# Reading a nanobody interface through its substitutions

The surface this nanobody covers is mostly helical, with an acidic stretch on one side and a group of arginines on the other. It belongs to a methylated-DNA-[protein]-cysteine S-methyltransferase DNA binding domain-containing protein from Pseudomonadota. All structures and outcomes here are computed, not measured, and real binding may differ.

Target sequence: MALRSKAELLTLLRKIPVGRVTTAECLAAETGIPAPLAVTMLSQLSEDERDIVPWHRVVAKGGGIGRGPHRDQQFARLVREGVMVSPAGIVQDLARHLLATLDDASLLKASRVEPPPPDGKPAGRSRGMKLRP

Starting nanobody: QVQLVESGGGLVQPGGSLRLSCAASGITVSGNIVGWYRQAPGKQRELVARSTRSGITFYADSVKGRFTISRDNDKSTVYLQMNSLKPEDTAVYYCNIEWLVGGGTDLGESWGQGTQVTVSS

Predicted starting complex, target first:
Amino acid sequence: MALRSKAELLTLLRKIPVGRVTTAECLAAETGIPAPLAVTMLSQLSEDERDIVPWHRVVAKGGGIGRGPHRDQQFARLVREGVMVSPAGIVQDLARHLLATLDDASLLKASRVEPPPPDGKPAGRSRGMKLRP
Amino acid sequence: QVQLVESGGGLVQPGGSLRLSCAASGITVSGNIVGWYRQAPGKQRELVARSTRSGITFYADSVKGRFTISRDNDKSTVYLQMNSLKPEDTAVYYCNIEWLVGGGTDLGESWGQGTQVTVSS
């Protein structure tokens, strides 16, 4: 059903790790939601939903970021996560960042990271050039 | 300059409670996005709790009903009340604040240094 479908889409989206990206089509494929509907749901997120879910990790096929009013925020969030984006709005080295398969095993594998906790320095600055999680 | 300082971590027995505090300077907590994250050894940092700019709260499934995020705007402080603690909650907990400047064209963010929570019998 459409109501349960949005909740399923957003639950899956929240599992995309920092520094990785996916597409509405990949999310649609894993959830069984028709791709046009997934695109519509993501385009119509409320401000509160945008404050909670990592919508910025959804890019177009080919790595293009959005062109609407949220483009600059998406750019900033991706760069903060170590995802380089060209001035034209294209994710660089897309193959490194793209999660095209979103089953539980693939997400678990992608979520394994080195554990680099911050040292005793002030937040943001102790993380050096990384003003990101 | 924005700084966040967490406190309130420590060693606690299973079933116990702790209250984490995150004192913010150089930024208000009112009207900004605030959150708590945690990182256990060998794992990616994960969201624990988040409060939106309008004050709507979200919790990870593993902590719902046990943890509560709140803020005190007058004291520029964000809190995480942690009840019914489990060994699985053992991690370094980080405070995070995000703010939008320039009408939403720029994103600011700051993280605390982290505070250790250890739940062990």

Numbering runs sequentially along each chain, not by an antibody scheme. The binder's CDR2 loop faces target Glu47, Asp48, Asp51 and Ile52, while CDR3 lies along the helix bearing target Gln73, Ala76, Arg77 and Arg80. Every substitution is in the binder, and each mutant is built on the running best and compared with it.

## F58V

Q: Is the predicted effect of F58V on affinity positive, negative or null?

A: Strongly negative, most likely. Binder Phe58, in CDR2, rests against target Arg14 and Ile52, whereas the valine mutant has no reliable docked structure. An aromatic ring can cover both an isoleucine and an arginine's long side chain, and valine is probably too short to do so. Phe58 stays.

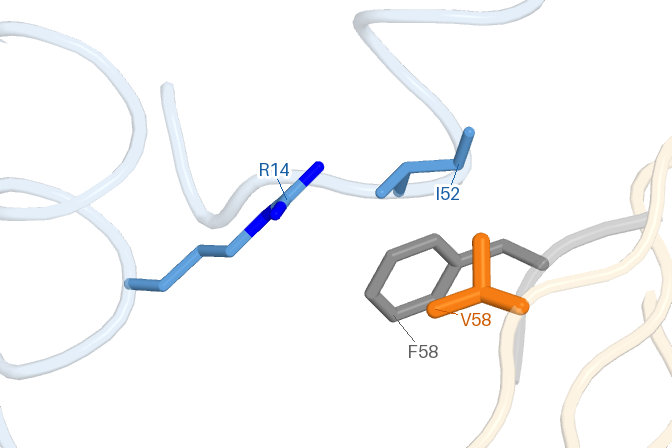
F58V beside target Arg14 and Ile52, with the old side chain in gray, the new one in orange and target residues in blue. In every panel, a dashed line is a polar contact in that particular model; only those that persist from model to model count as bonds in the text.

## R50Q

Q: Should we expect gain, loss or no change from R50Q?

A: A large predicted loss. Binder Arg50, in CDR2, hydrogen-bonds to the backbone of target Asp51 but also sits near the like-charged target Arg77. Glutamine removes that positive charge, yet the complex no longer takes a dependable shape. Arginine's reach to the backbone may be worth more than any repulsion costs, and Arg50 remains.

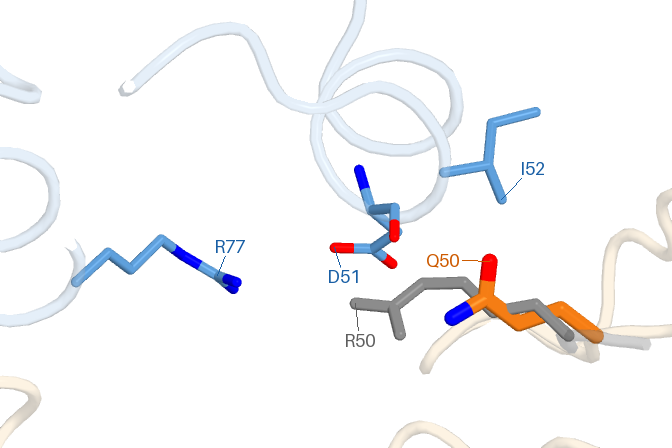
R50Q with target Asp51, Ile52 and Arg77.

## R53N + E109V

Q: Is R53N + E109V likely to be harmful to binding?

A: Yes, it is predicted to be very harmful. Binder Arg53, in CDR2, forms salt bridges with target Glu47 and Asp51, and binder Glu109, in CDR3, forms one with target Arg80. Both replacements are uncharged, and the mutant cannot be placed with confidence. Lost charge pairing is a plausible cause, but this mutant cannot apportion the blame. Neither substitution is kept.

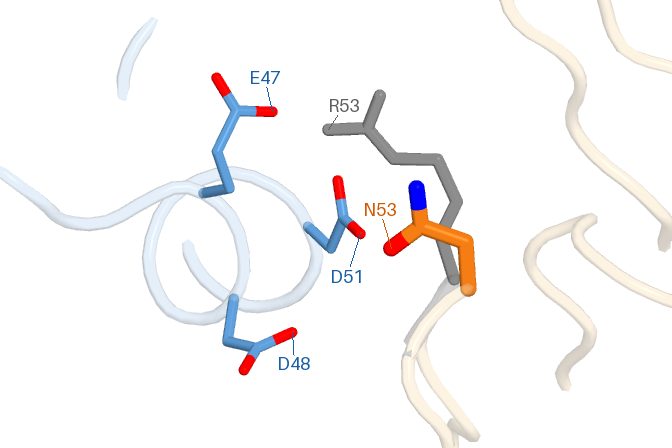
R53N near target Glu47, Asp48 and Asp51, with the mutant laid onto the earlier design's pose.

## E98Q

Q: Does E98Q weaken the modelled interaction between binder and target?

A: Yes, severely. Binder Glu98, in CDR3, makes salt bridges with target Arg77 and Arg80, and with glutamine no convincing binding arrangement emerges. Since glutamine has nearly the same size and shape, the negative charge is probably what these arginines require. The starting design is still the running best.

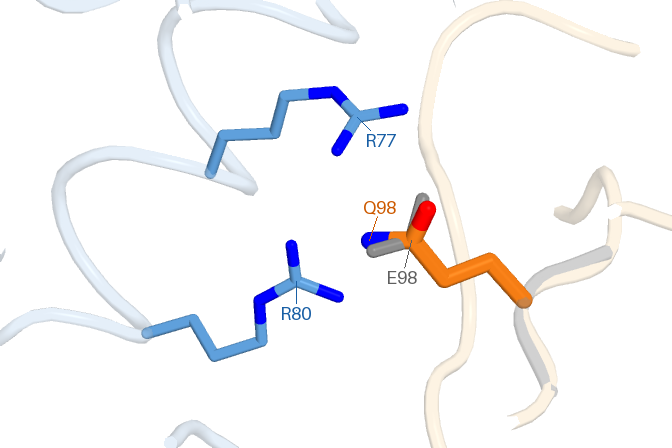
E98Q near target Arg77 and Arg80, superimposed on the earlier design's pose.

## L107I

Q: True or false: L107I makes the nanobody a weaker binder.

A: False, it is predicted to become a stronger one. In CDR3, binder Leu107 lies against target Ala76, Arg77 and Arg80. Isoleucine touches Gln73 in place of Ala76, keeps the arginine contacts and adds a hydrogen bond from its backbone to Arg80, while binder Leu100 leaves target Gln73. Branching nearer the backbone may seat the loop better on this helix. L107I enters the running best.

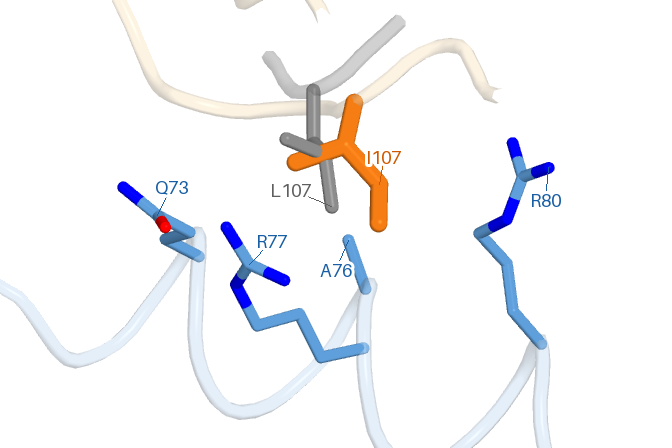
L107I among target Gln73, Ala76, Arg77 and Arg80.

## R53F

Q: How does R53F rate for predicted affinity: positive, negative or null?

A: Negative, most likely, and by a wide margin. Binder Arg53 pairs with target Glu47 and Asp51, and also presses against Asp51 and hydrogen-bonds to it through its own backbone. Phenylalanine offers bulk without charge, and the docking becomes uncertain. As with the asparagine mutant, this suggests that the acidic patch needs a positive partner. Arg53 stays.

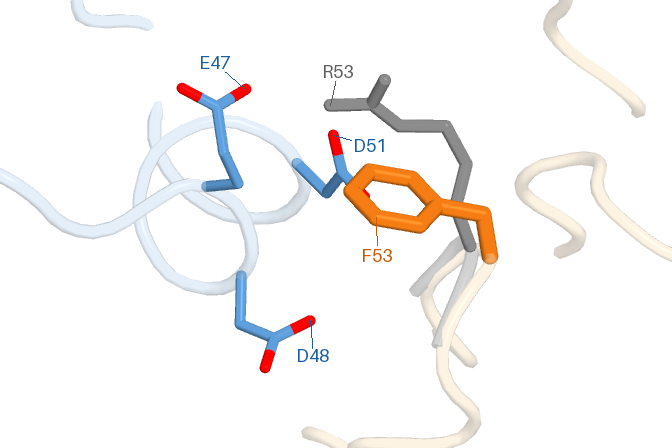
R53F near target Glu47, Asp48 and Asp51, overlaid on the earlier design's pose.

## E109S

Q: Gain, loss or no change from E109S?

A: A predicted loss. Binder Ser109 still touches target Arg80 but cannot make glutamate's salt bridge. The binder also repositions, and its Thr105 comes away from target Asp72. The cost could lie in the missing charge, the smaller side chain or that movement, and Glu109 is retained.

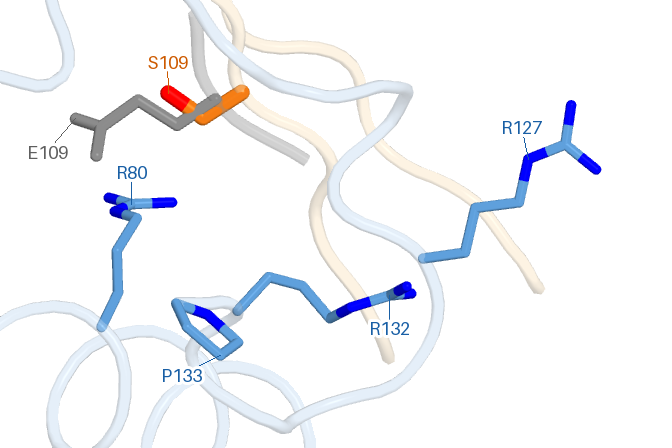
E109S with target Arg80, Arg127, Arg132 and Pro133.

## T52R

Q: Is T52R expected to harm binding?

A: Yes, very much so. Binder Thr52, in CDR2, hydrogen-bonds to target Asp48 and nestles against Asp48, Asp51 and Ile52. Arginine would seem to suit such acidic neighbours, but the mutant finds no well-defined fit. The site is probably too tight for a long side chain of any charge, and Thr52 stays.

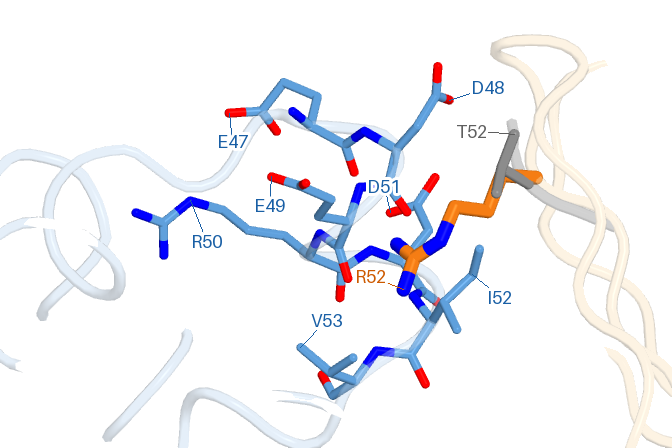
T52R laid onto the earlier design's pose, with target residues Glu47 through Val53.

## F58W + G104N

Q: Does F58W + G104N weaken the interaction?

A: No, the interaction is predicted to tighten. Binder Trp58 covers target Arg14 and Ile52 as phenylalanine does, with a broader ring. In CDR3, Gly104 only grazes target Gln73, whereas Asn104 hydrogen-bonds to it through the binder's backbone.

The binder also resettles: its framework Gln44 gains packing and a hydrogen bond with target Glu114, its Arg45 meets target Pro117, and its Ile107 leaves target Gln73. Either substitution or both could be responsible for the gain, and both join the running best.

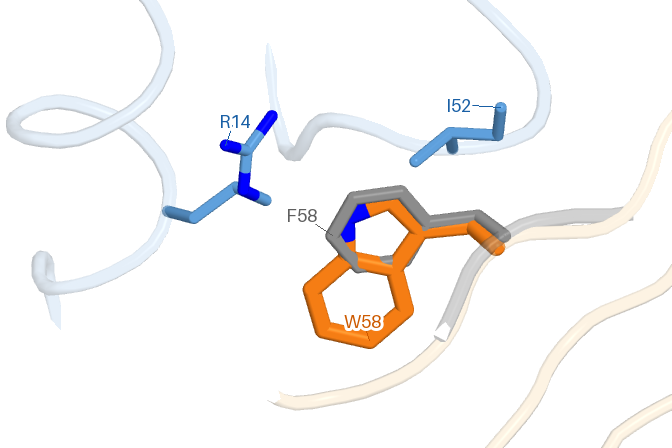
F58W against target Arg14 and Ile52.

## N104Q + D106T

Q: True or false: N104Q + D106T lowers the predicted affinity.

A: True, it falls. Binder Gln104 merely brushes target Glu47 and Gln73, without Asn104's backbone hydrogen bond. Further along CDR3, Thr106 gives up Asp106's faint contact with target Ala76.

As the complex rearranges, binder Glu98 regains its salt bridge to target Arg80 and binder Ile107 returns to target Gln73. However, Ile107 loses its hydrogen bond to Arg80, and the framework loses its hydrogen bond to target Glu114 and its contact with Pro117. The trade appears unfavorable, whichever substitution drives it, and neither is kept.

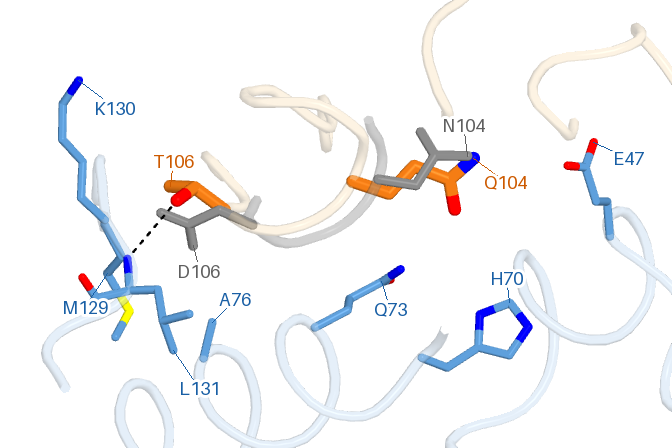
N104Q + D106T with target Glu47, His70, Gln73, Ala76, Met129, Lys130 and Leu131.

## W99Y + T105L

Q: Would you rate W99Y + T105L as positive, negative or null for affinity?

A: Strongly negative, by prediction. Binder Trp99, in CDR3, has no persistent target contact, and tyrosine only skims target Gly120. Binder Leu105 keeps threonine's contact with target Asp72 but loses the backbone-to-backbone hydrogen bond with Gln73. The binder moves, its Asn104 also lets go of Gln73, and its Gln44 leaves target Glu114. Either substitution might disturb the loop's shape, and both are dropped.

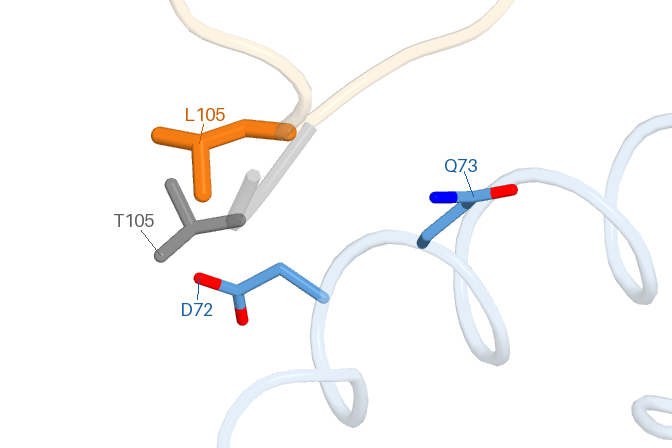
T105L beside target Asp72 and Gln73.

## E109V

Q: Gain, loss or no change from E109V alone?

A: Essentially no predicted change. Binder Val109 lies against target Arg80 without the salt bridge, and a shift brings binder Leu100 onto target Gln73. The charge therefore looks dispensable here, and valine may supply packing that serine cannot. This also points to R53N as the main trouble in R53N + E109V, although the background differs. With nothing gained, Glu109 stays.

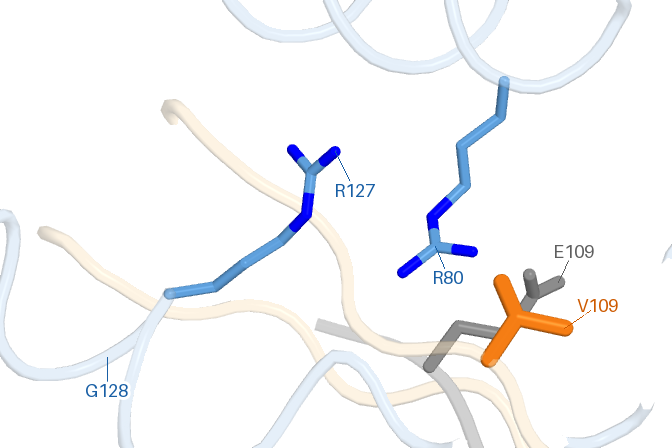
E109V with target Arg80, Arg127 and Gly128.

## T105R

Q: Is T105R likely to hurt binding?

A: No, it is predicted to be beneficial. Like threonine, binder Arg105 leans on target Asp72 and shares a backbone hydrogen bond with Gln73, although the binder's placement changes. Positive charge near the aspartate may help, but no salt bridge appears, so the contacts do not explain the gain. T105R is carried into the running best.

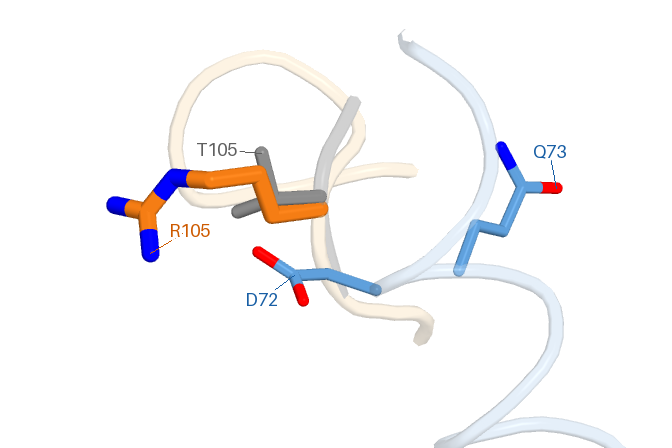
T105R beside target Asp72 and Gln73.

## R105A

Q: Does R105A weaken the computed interaction?

A: Yes, it does. In a shifted complex, binder Ala105 preserves the backbone hydrogen bond with target Gln73 but no longer reaches Asp72. This suggests that the side chain contributes something beyond what the backbone provides. Arg105 remains.

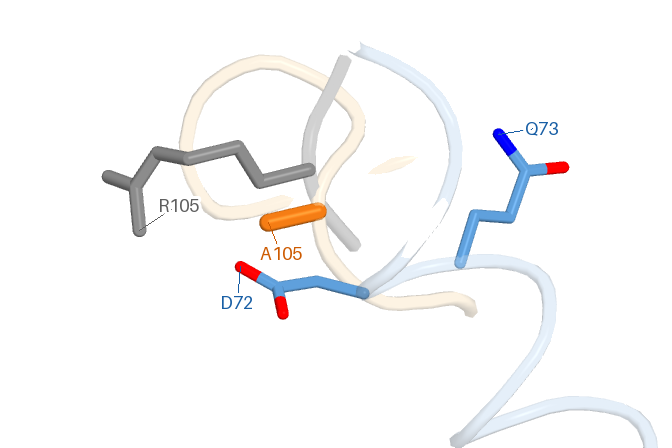
R105A with target Asp72 and Gln73.

## T52L

Q: True or false: T52L makes the nanobody a weaker binder.

A: True, it is predicted to be far weaker. Leucine lacks the hydroxyl with which binder Thr52 can hydrogen-bond to target Asp48, and it brings extra bulk toward target Asp51 and Ile52. No trustworthy complex results. With both arginine and leucine faring badly, a small polar residue seems to fit best, and Thr52 is kept.

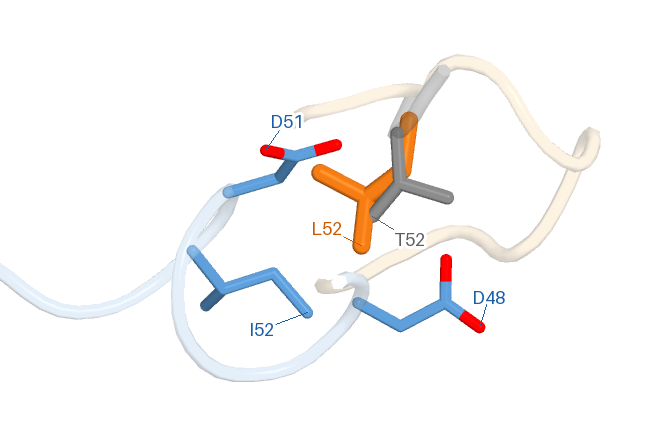
T52L near target Asp48, Asp51 and Ile52, placed on the earlier design's pose.

## S54R

Q: Is S54R positive, negative or null for predicted affinity?

A: Null, most likely. Binder Ser54, in CDR2, hydrogen-bonds to target Asp48, and arginine substitutes packing and a salt bridge with the same residue. The binder adjusts so that its Arg53 lies against target Glu47. The new contacts may simply offset the lost bond and the cost of ordering a flexible side chain. Ser54 stays.

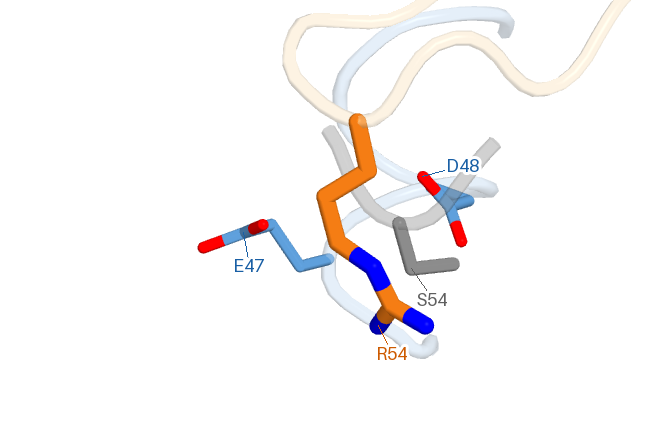
S54R with target Glu47 and Asp48.

## G108R

Q: Should we expect gain, loss or no change from G108R?

A: A predicted loss. Binder Gly108, in CDR3, makes no lasting target contact, and arginine scarcely reaches target Arg80. The binder shifts, and although its Arg50 moves away from the like-charged target Arg77, the result is still poorer. The new charge near Arg80 may be unwelcome, or the loop may need glycine's flexibility. Gly108 remains.

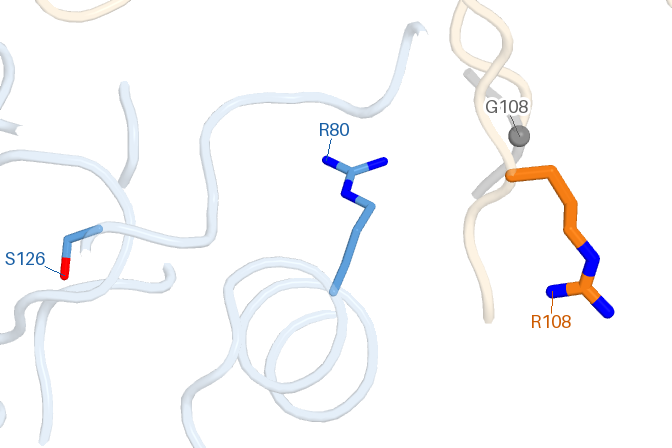
G108R near target Arg80 and Ser126.

## G108T

Q: Is G108T likely to be harmful to binding?

A: Yes, the predicted harm is large. Binder Thr108 also just grazes target Arg80. In the altered complex, binder Arg105 exchanges its packing on target Asp72 for a salt bridge, and binder Arg53 loses its salt bridge to target Glu47. Because neutral threonine fares badly too, charge alone cannot explain this position, and glycine probably permits a backbone shape that the loop needs. The running best is unchanged.

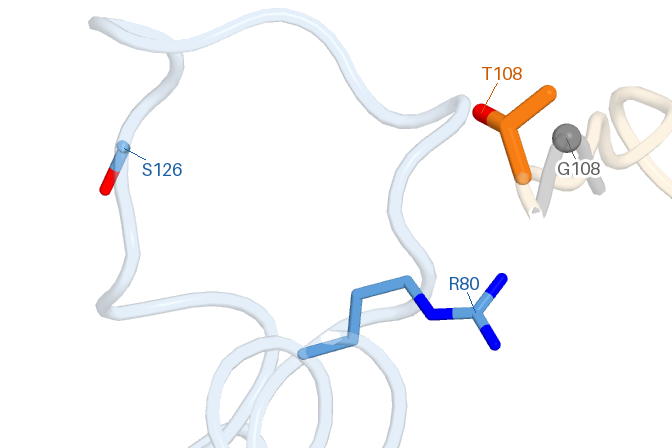
G108T near target Arg80 and Ser126.

## The resulting design

The best design overall carries F58W + G104N + T105R + L107I. It is predicted to bind far better than the starting nanobody, with a confidently modelled interface.

Final sequence: QVQLVESGGGLVQPGGSLRLSCAASGITVSGNIVGWYRQAPGKQRELVARSTRSGITWYADSVKGRFTISRDNDKSTVYLQMNSLKPEDTAVYYCNIEWLVGGNRDIGESWGQGTQVTVSS

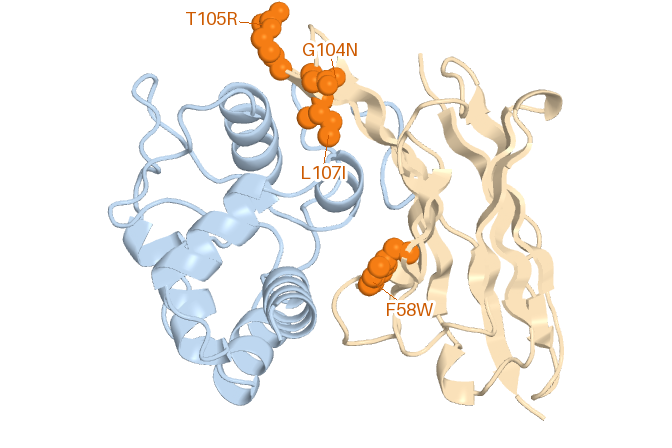
The whole final complex, with the target in pale blue, the binder in pale orange and side chains that differ from the start as orange spheres.

## What this target wants from a binder

In CDR2, the predictions favor Arg53 against target Glu47 and Asp51, Arg50 reaching the backbone of target Asp51, and a small, polar Thr52 beside target Asp48. Binder position 58 does best with a large aromatic ring over target Arg14 and Ile52, while position 54 accepts serine or arginine.

In CDR3, they favor negative Glu98 facing target Arg77, isoleucine at 107 against the same helix, and arginine at 105 beside target Asp72. The better designs have backbone hydrogen bonds from binder positions 104 and 105 to target Gln73. Position 109 tolerates glutamate or valine against target Arg80, but serine fares worse.

The predictions argue against neutralizing binder positions 50, 53 or 98, enlarging 52, shrinking 58 or 105, and replacing Gly108. On this surface, an added salt bridge is no guarantee of higher predicted affinity, and a residue with no steady target contact can still matter.